Target, an HNH endonuclease signature motif protein from Sporomusa (possibly a single domain of it): MMVTPIPKTPRVSDRKTFERCKSETCEVDGSPTYGIGPHHIITRGASGPDIPENLIQLCWTCHYVKIPAGKYSQDFLFGVVGRRLRKSGEECRKAVRRAMGYAVT

Starting binder, a nanobody: QVQLAESGGGLVQPGGSLRLSCSASGGDFELYHAGWYRQAPGKQRELVASIPYMPKQITNYADSVKGRFTISRDNVEKRVYLEMNNLKPEDTAVYYCNALGENGDYWGQGTQVTVSS

The site on the target centered on a helical face bearing Phe76, Gly79, Val80 and Arg83. Around it lay loops containing Asp29, Lys71 to Ser73 and Arg86 to Ser88, and a helical stretch from Gly89 to Glu91. The nanobody, numbered sequentially along its chain, met this surface with its three CDR loops and part of its framework.

All structures and binding effects described here came from computation rather than experiment. Each variant was made from, and compared with, the best design so far, called the reference.

H33Y/L100A/E102D likely made the nanobody a looser binder than the starting design, and it gave no reliable pose. In CDR3, Leu100 had rested against the target's Phe76, Gly79, Val80 and Arg83, while Glu102 had formed a salt bridge with Lys71. Shortening both may have left the loop underpacked, although the CDR1 replacement could also have contributed.

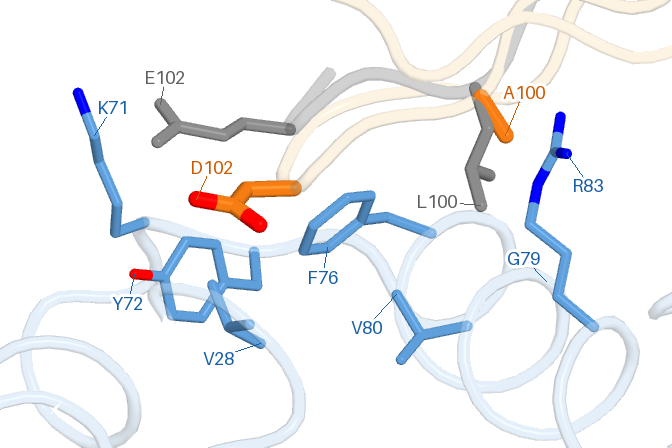
L100A and E102D, laid onto the reference pose near Lys71, Phe76 and Arg83, with old side chains gray, new ones orange and target residues blue. In every panel, a dashed line is a polar contact in that particular model; some don't hold up in repeat predictions, and the text doesn't count them.

The M54K change was predicted to help binding, and this variant became the reference. Met54 in CDR2 had packed against the target's Asp29, which the lysine only grazed. A positive charge near that carboxylate may have been favorable, but no salt bridge formed there. One appeared elsewhere, between the binder's Asp63 and the target's Arg86.

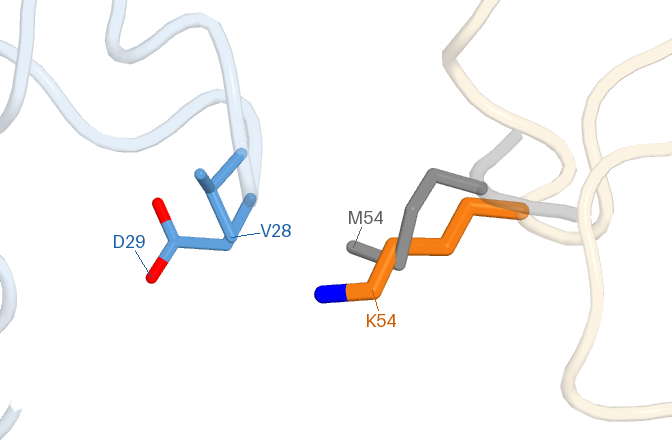
M54K beside the target's Val28 and Asp29.

The E102A variant's affinity was estimated to be far lower than that of the reference. Besides pairing with the target's Lys71, Glu102 had lain against Tyr72 and Phe76 and hydrogen-bonded through its backbone to Ser73. Alanine gave no dependable pose, suggesting that a methyl group covered too little of this aromatic patch.

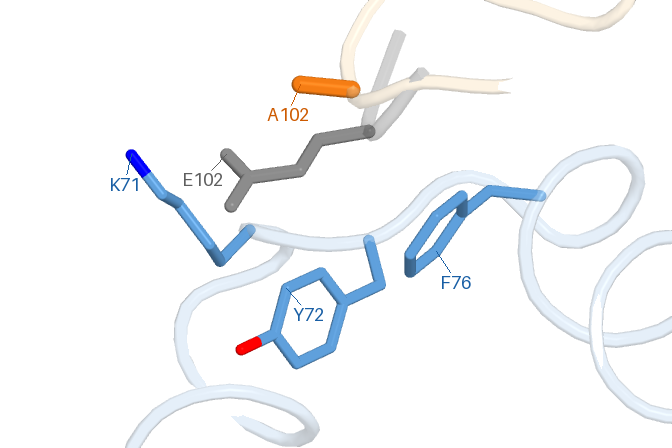
E102A, laid onto the reference pose near Lys71, Tyr72 and Phe76.

L100G likely made the nanobody a much looser binder, and the complex could not be modelled with confidence. Glycine removed the side chain that had filled the space over the target's Gly79, between Phe76, Val80 and Arg83. The cost probably reflected lost hydrophobic burial, perhaps compounded by a more flexible loop.

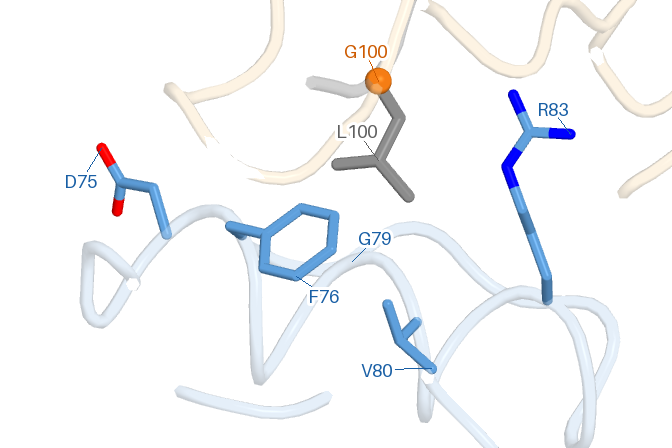
L100G, laid onto the reference pose near Phe76, Gly79, Val80 and Arg83.

The L100F/G101E/D105N change greatly hurt predicted binding and left the pose uncertain. The binder's Gly101 and Asp105 had made only glancing contacts, whereas Leu100 had been well packed. A rigid ring may not have fitted the leucine's place on the helix, but the three effects could not be separated.

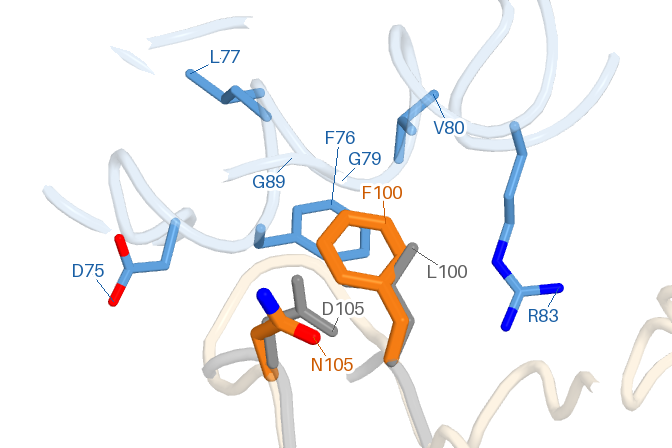
L100F and D105N, laid onto the reference pose near Asp75, Phe76, Arg83 and Gly89.

For H33I/G104L, estimated affinity fell far below that of the reference, with no trustworthy pose. His33 had only brushed the target's Arg83, and Gly104 its Ser73, so lost contacts explained little. Glycine can adopt backbone angles that other residues disfavor, and leucine may have distorted CDR3.

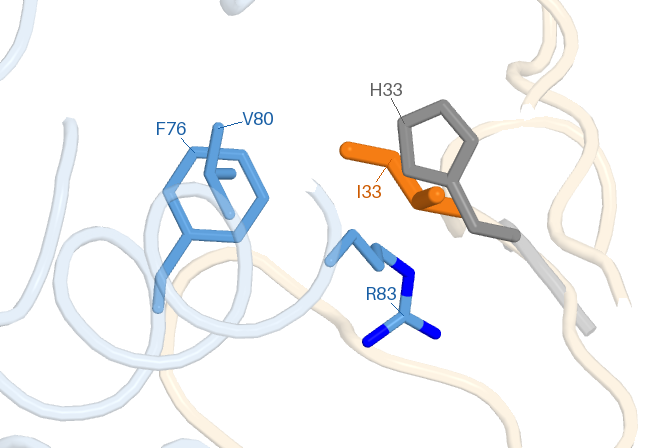
H33I near the target's Phe76, Val80 and Arg83.

N98D/N103H likely loosened binding greatly, and no convincing pose emerged. Asn98 had hydrogen-bonded to the target's Arg83, while Asn103 had only skimmed Ser73. Aspartate might have been expected to pair with arginine, but a partly buried charge is costly to desolvate. That was one possible cause, since the histidine arrived with it.

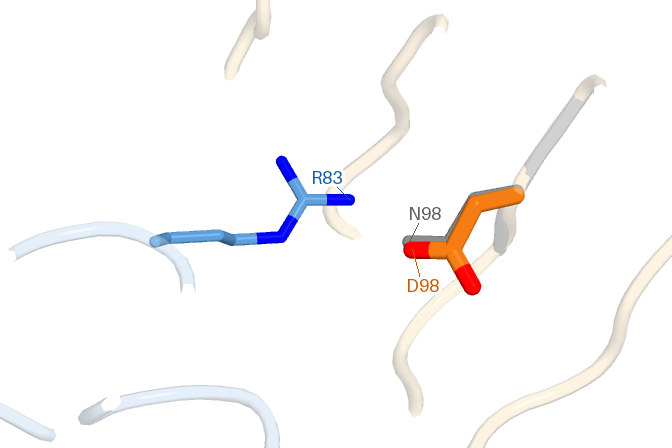
N98D, laid onto the reference pose beside Arg83.

The H33V/N98S change was computed to hurt binding severely, again without a settled pose. Both binder positions had faced the target's Arg83. Serine may have been too short to keep the hydrogen bond made by Asn98, and the β-branched valine may have fitted poorly in place of His33.

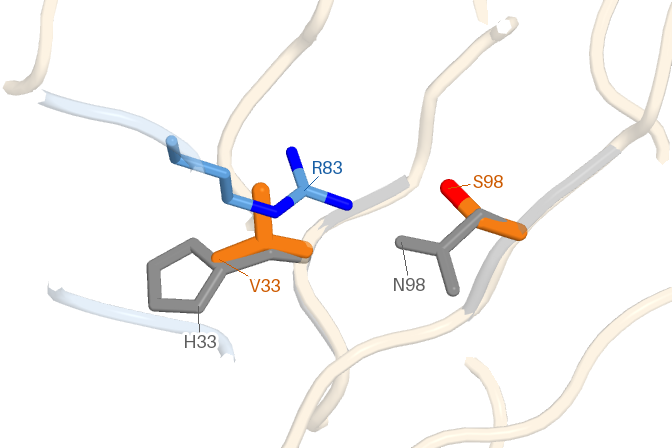
H33V and N98S, laid onto the reference pose beside Arg83.

The H33Y/N98Y/E102L variant's affinity was estimated to be close to that of the reference, which was retained. The pose shifted. Tyr98 lost the hydrogen bond to the target's Arg83, but Tyr33 packed against that arginine, and the binder's Tyr32 reached Glu27, Val28 and Phe76. Leu102 still covered Tyr72 and Phe76, without the salt bridge or the bonds to Ser73. Gains apparently offset losses, hinting that position 102 did not require a charge.

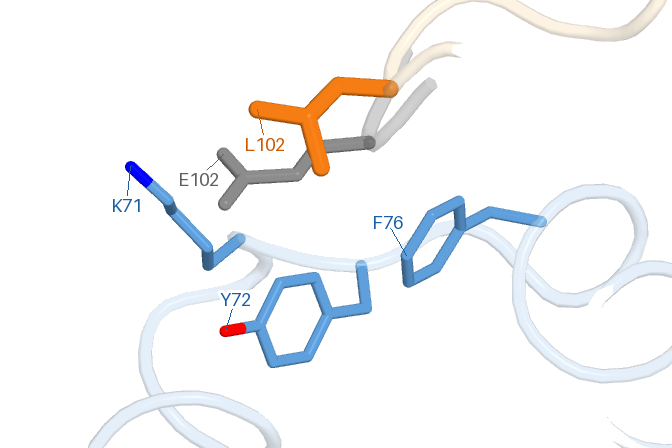
E102L near the target's Lys71, Tyr72 and Phe76.

A34R/N103P/G104L likely made the nanobody a far looser binder, and its placement was unresolved. The backbone of Ala34 had hydrogen-bonded to the target's Arg83, so the new arginine would have brought bulk and like charge close to it. Proline and leucine may also have strained CDR3, which had lightly touched Ser73 at these positions.

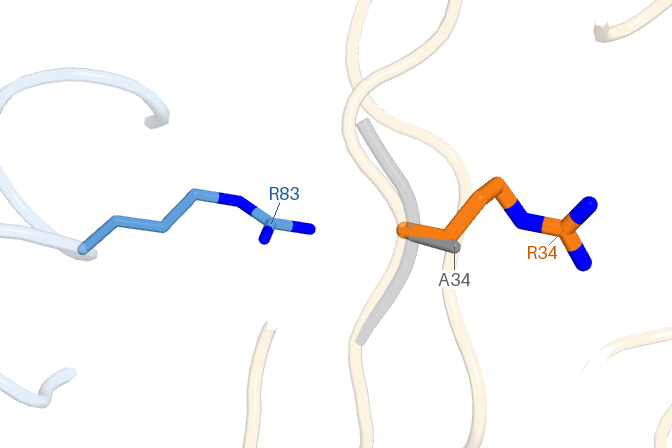
A34R, laid onto the reference pose beside Arg83.

The Y32H/E102F/D105E change greatly helped predicted binding, and all three replacements passed into a new reference. Phe102 gave up the salt bridge but packed against the target's Lys71, Tyr72 and Phe76 and kept the backbone bonds to Ser73. His32 settled on Phe76, where tyrosine had made no lasting contact. Glu105, longer than aspartate, hydrogen-bonded to the backbone of Gly89 and Glu90, despite the latter's like charge.

Elsewhere, the binder's Tyr37 gained a hydrogen bond to Arg83 and Gly104 one to Ser73, while Ala34, Gln44 and Leu47 lost contacts. Better aromatic packing and a longer polar reach were both plausible causes, but no replacement was tested alone.

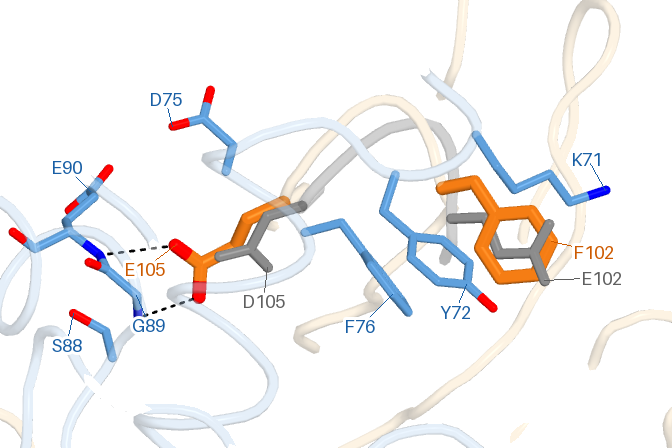
E102F and D105E near the target's Tyr72, Phe76, Gly89 and Glu90.

The affinity of N103T/G104S was estimated to be lower than that of the reference. Thr103 remained peripheral, like the asparagine, but Ser104 lost the backbone hydrogen bond that glycine had made to the target's Ser73. The bond from the binder's Glu105 to Gly89 also disappeared, suggesting that even a small side chain at 104 disturbed the loop.

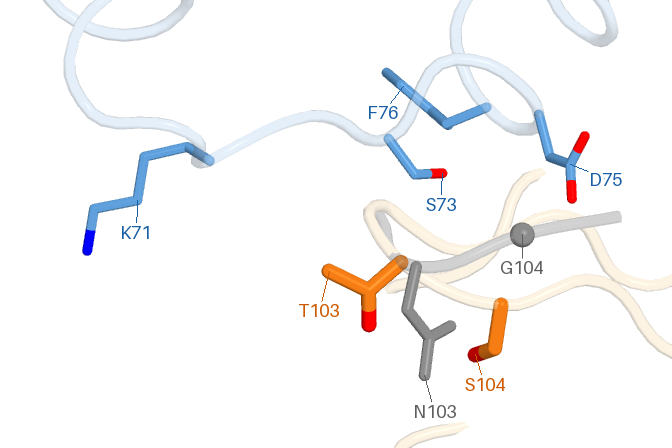
N103T and G104S near the target's Lys71, Ser73 and Asp75.

L100R/G101N/F102I likely produced a much looser binder, for which no credible pose was found. Gly101 had made little contact, but Leu100 and Phe102 had both packed against the target's Phe76. Arginine would have put a positive charge on a largely nonpolar patch beside Arg83, and isoleucine offered less surface than the ring.

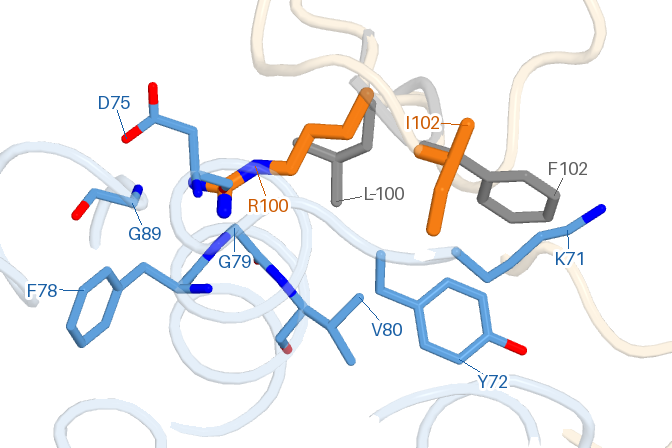
L100R and F102I, laid onto the reference pose near Lys71, Tyr72, Gly79 and Val80.

The N103R change was predicted to be neutral for binding and was not kept. Arg103 hydrogen-bonded to the target's Ser73, which asparagine had only brushed, while the binder's Gln57 lost its bond to Glu27. The new bond used the backbone, so the long side chain apparently added little.

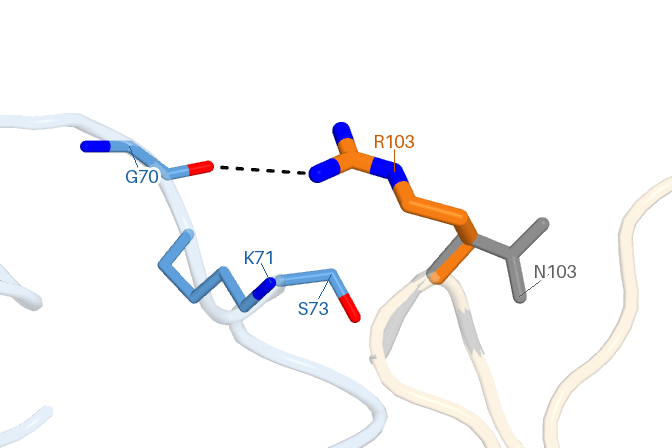
N103R near the target's Gly70, Lys71 and Ser73.

The G104D variant's affinity was estimated to be far lower than that of the reference. As with serine, the bond to the target's Ser73 was lost, along with that from Glu105 to Gly89. This single replacement supported the idea that the loop needed glycine here. Repulsion from the target's nearby Asp75 may have added to the penalty.

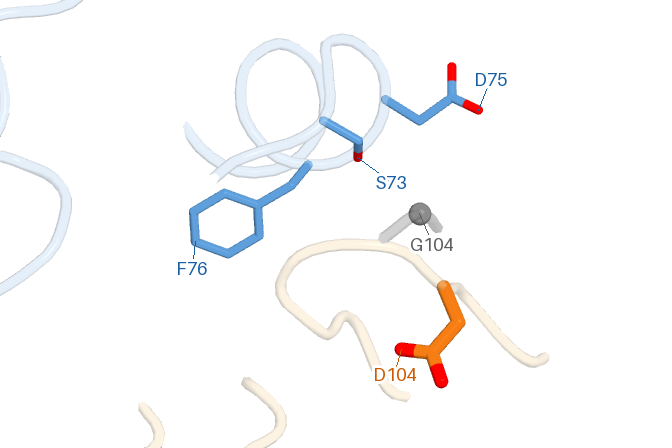
G104D near the target's Ser73, Asp75 and Phe76.

G101T likely left the binder neither tighter nor looser, and the reference stood. Threonine, like glycine, made only slight contact with the target's Phe76. Unlike position 104, this position seemed to have room for a side chain.

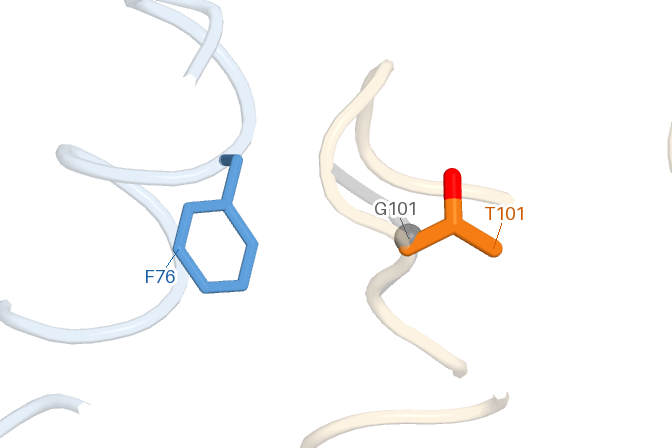
G101T beside the target's Phe76.

The K56S/G101M change was computed to help binding, and the variant became the reference. The contacts did not explain the gain. Neither lysine nor serine at CDR2 position 56 steadily touched the target, Met101 merely grazed Phe76, and the binder's Gln57 lost its bond to Glu27.

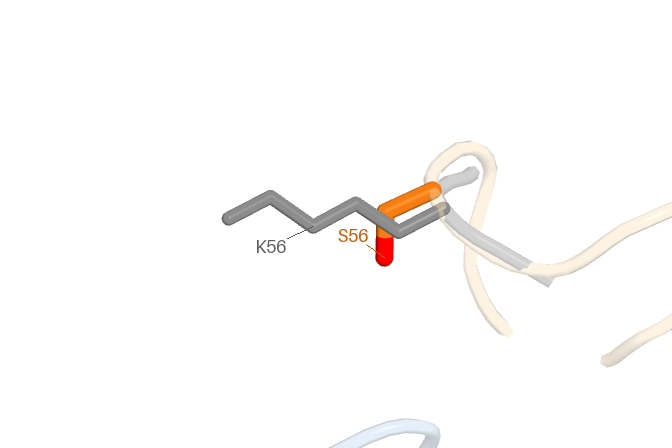
K56S, with no target residue close enough to be drawn.

When N103R was made in this background, its affinity was estimated to be close to that of the reference, and asparagine was retained. A light touch on the target's Ser73 again became a backbone hydrogen bond, with no evident benefit.

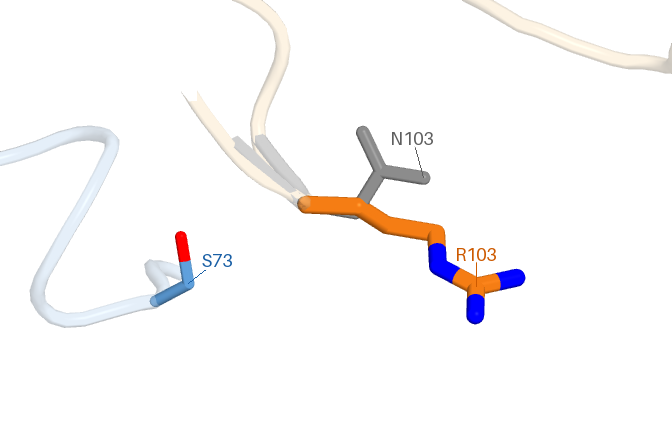
N103R beside the target's Ser73.

The best design overall carried Y32H/M54K/K56S/G101M/E102F/D105E. It had a confidently modelled interface and was predicted to bind far better than the starting nanobody.

Its sequence was: QVQLAESGGGLVQPGGSLRLSCSASGGDFELHHAGWYRQAPGKQRELVASIPYKPSQITNYADSVKGRFTISRDNVEKRVYLEMNNLKPEDTAVYYCNALMFNGEYWGQGTQVTVSS

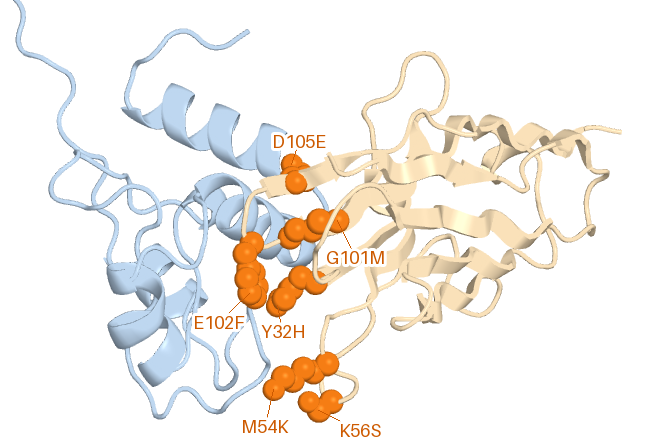
The final complex, with the target pale blue, the binder pale orange and the side chains that differ from the start as orange spheres.

The predictions favored a binder that surrounded the target's Phe76 with close packing: leucine at 100 against the helix, and phenylalanine at 102 reaching across to Lys71 and Tyr72. Glycine at 104 appeared to preserve backbone bonding to Ser73. Around this core, the best design placed Asn98 and Tyr37 as hydrogen-bond partners for Arg83, lysine at 54 beside Asp29, and Trp107 against Ser88 and Glu90. His32 on Phe76 and Glu105 at the Gly89–Glu90 backbone were favored as a set with Phe102. Positions 101 and 103 tolerated some change. The replacements to avoid, by these predictions, were alanine at 102, any tested side chain at 104, and any tested substitute for Leu100, although at 100 only glycine was examined alone.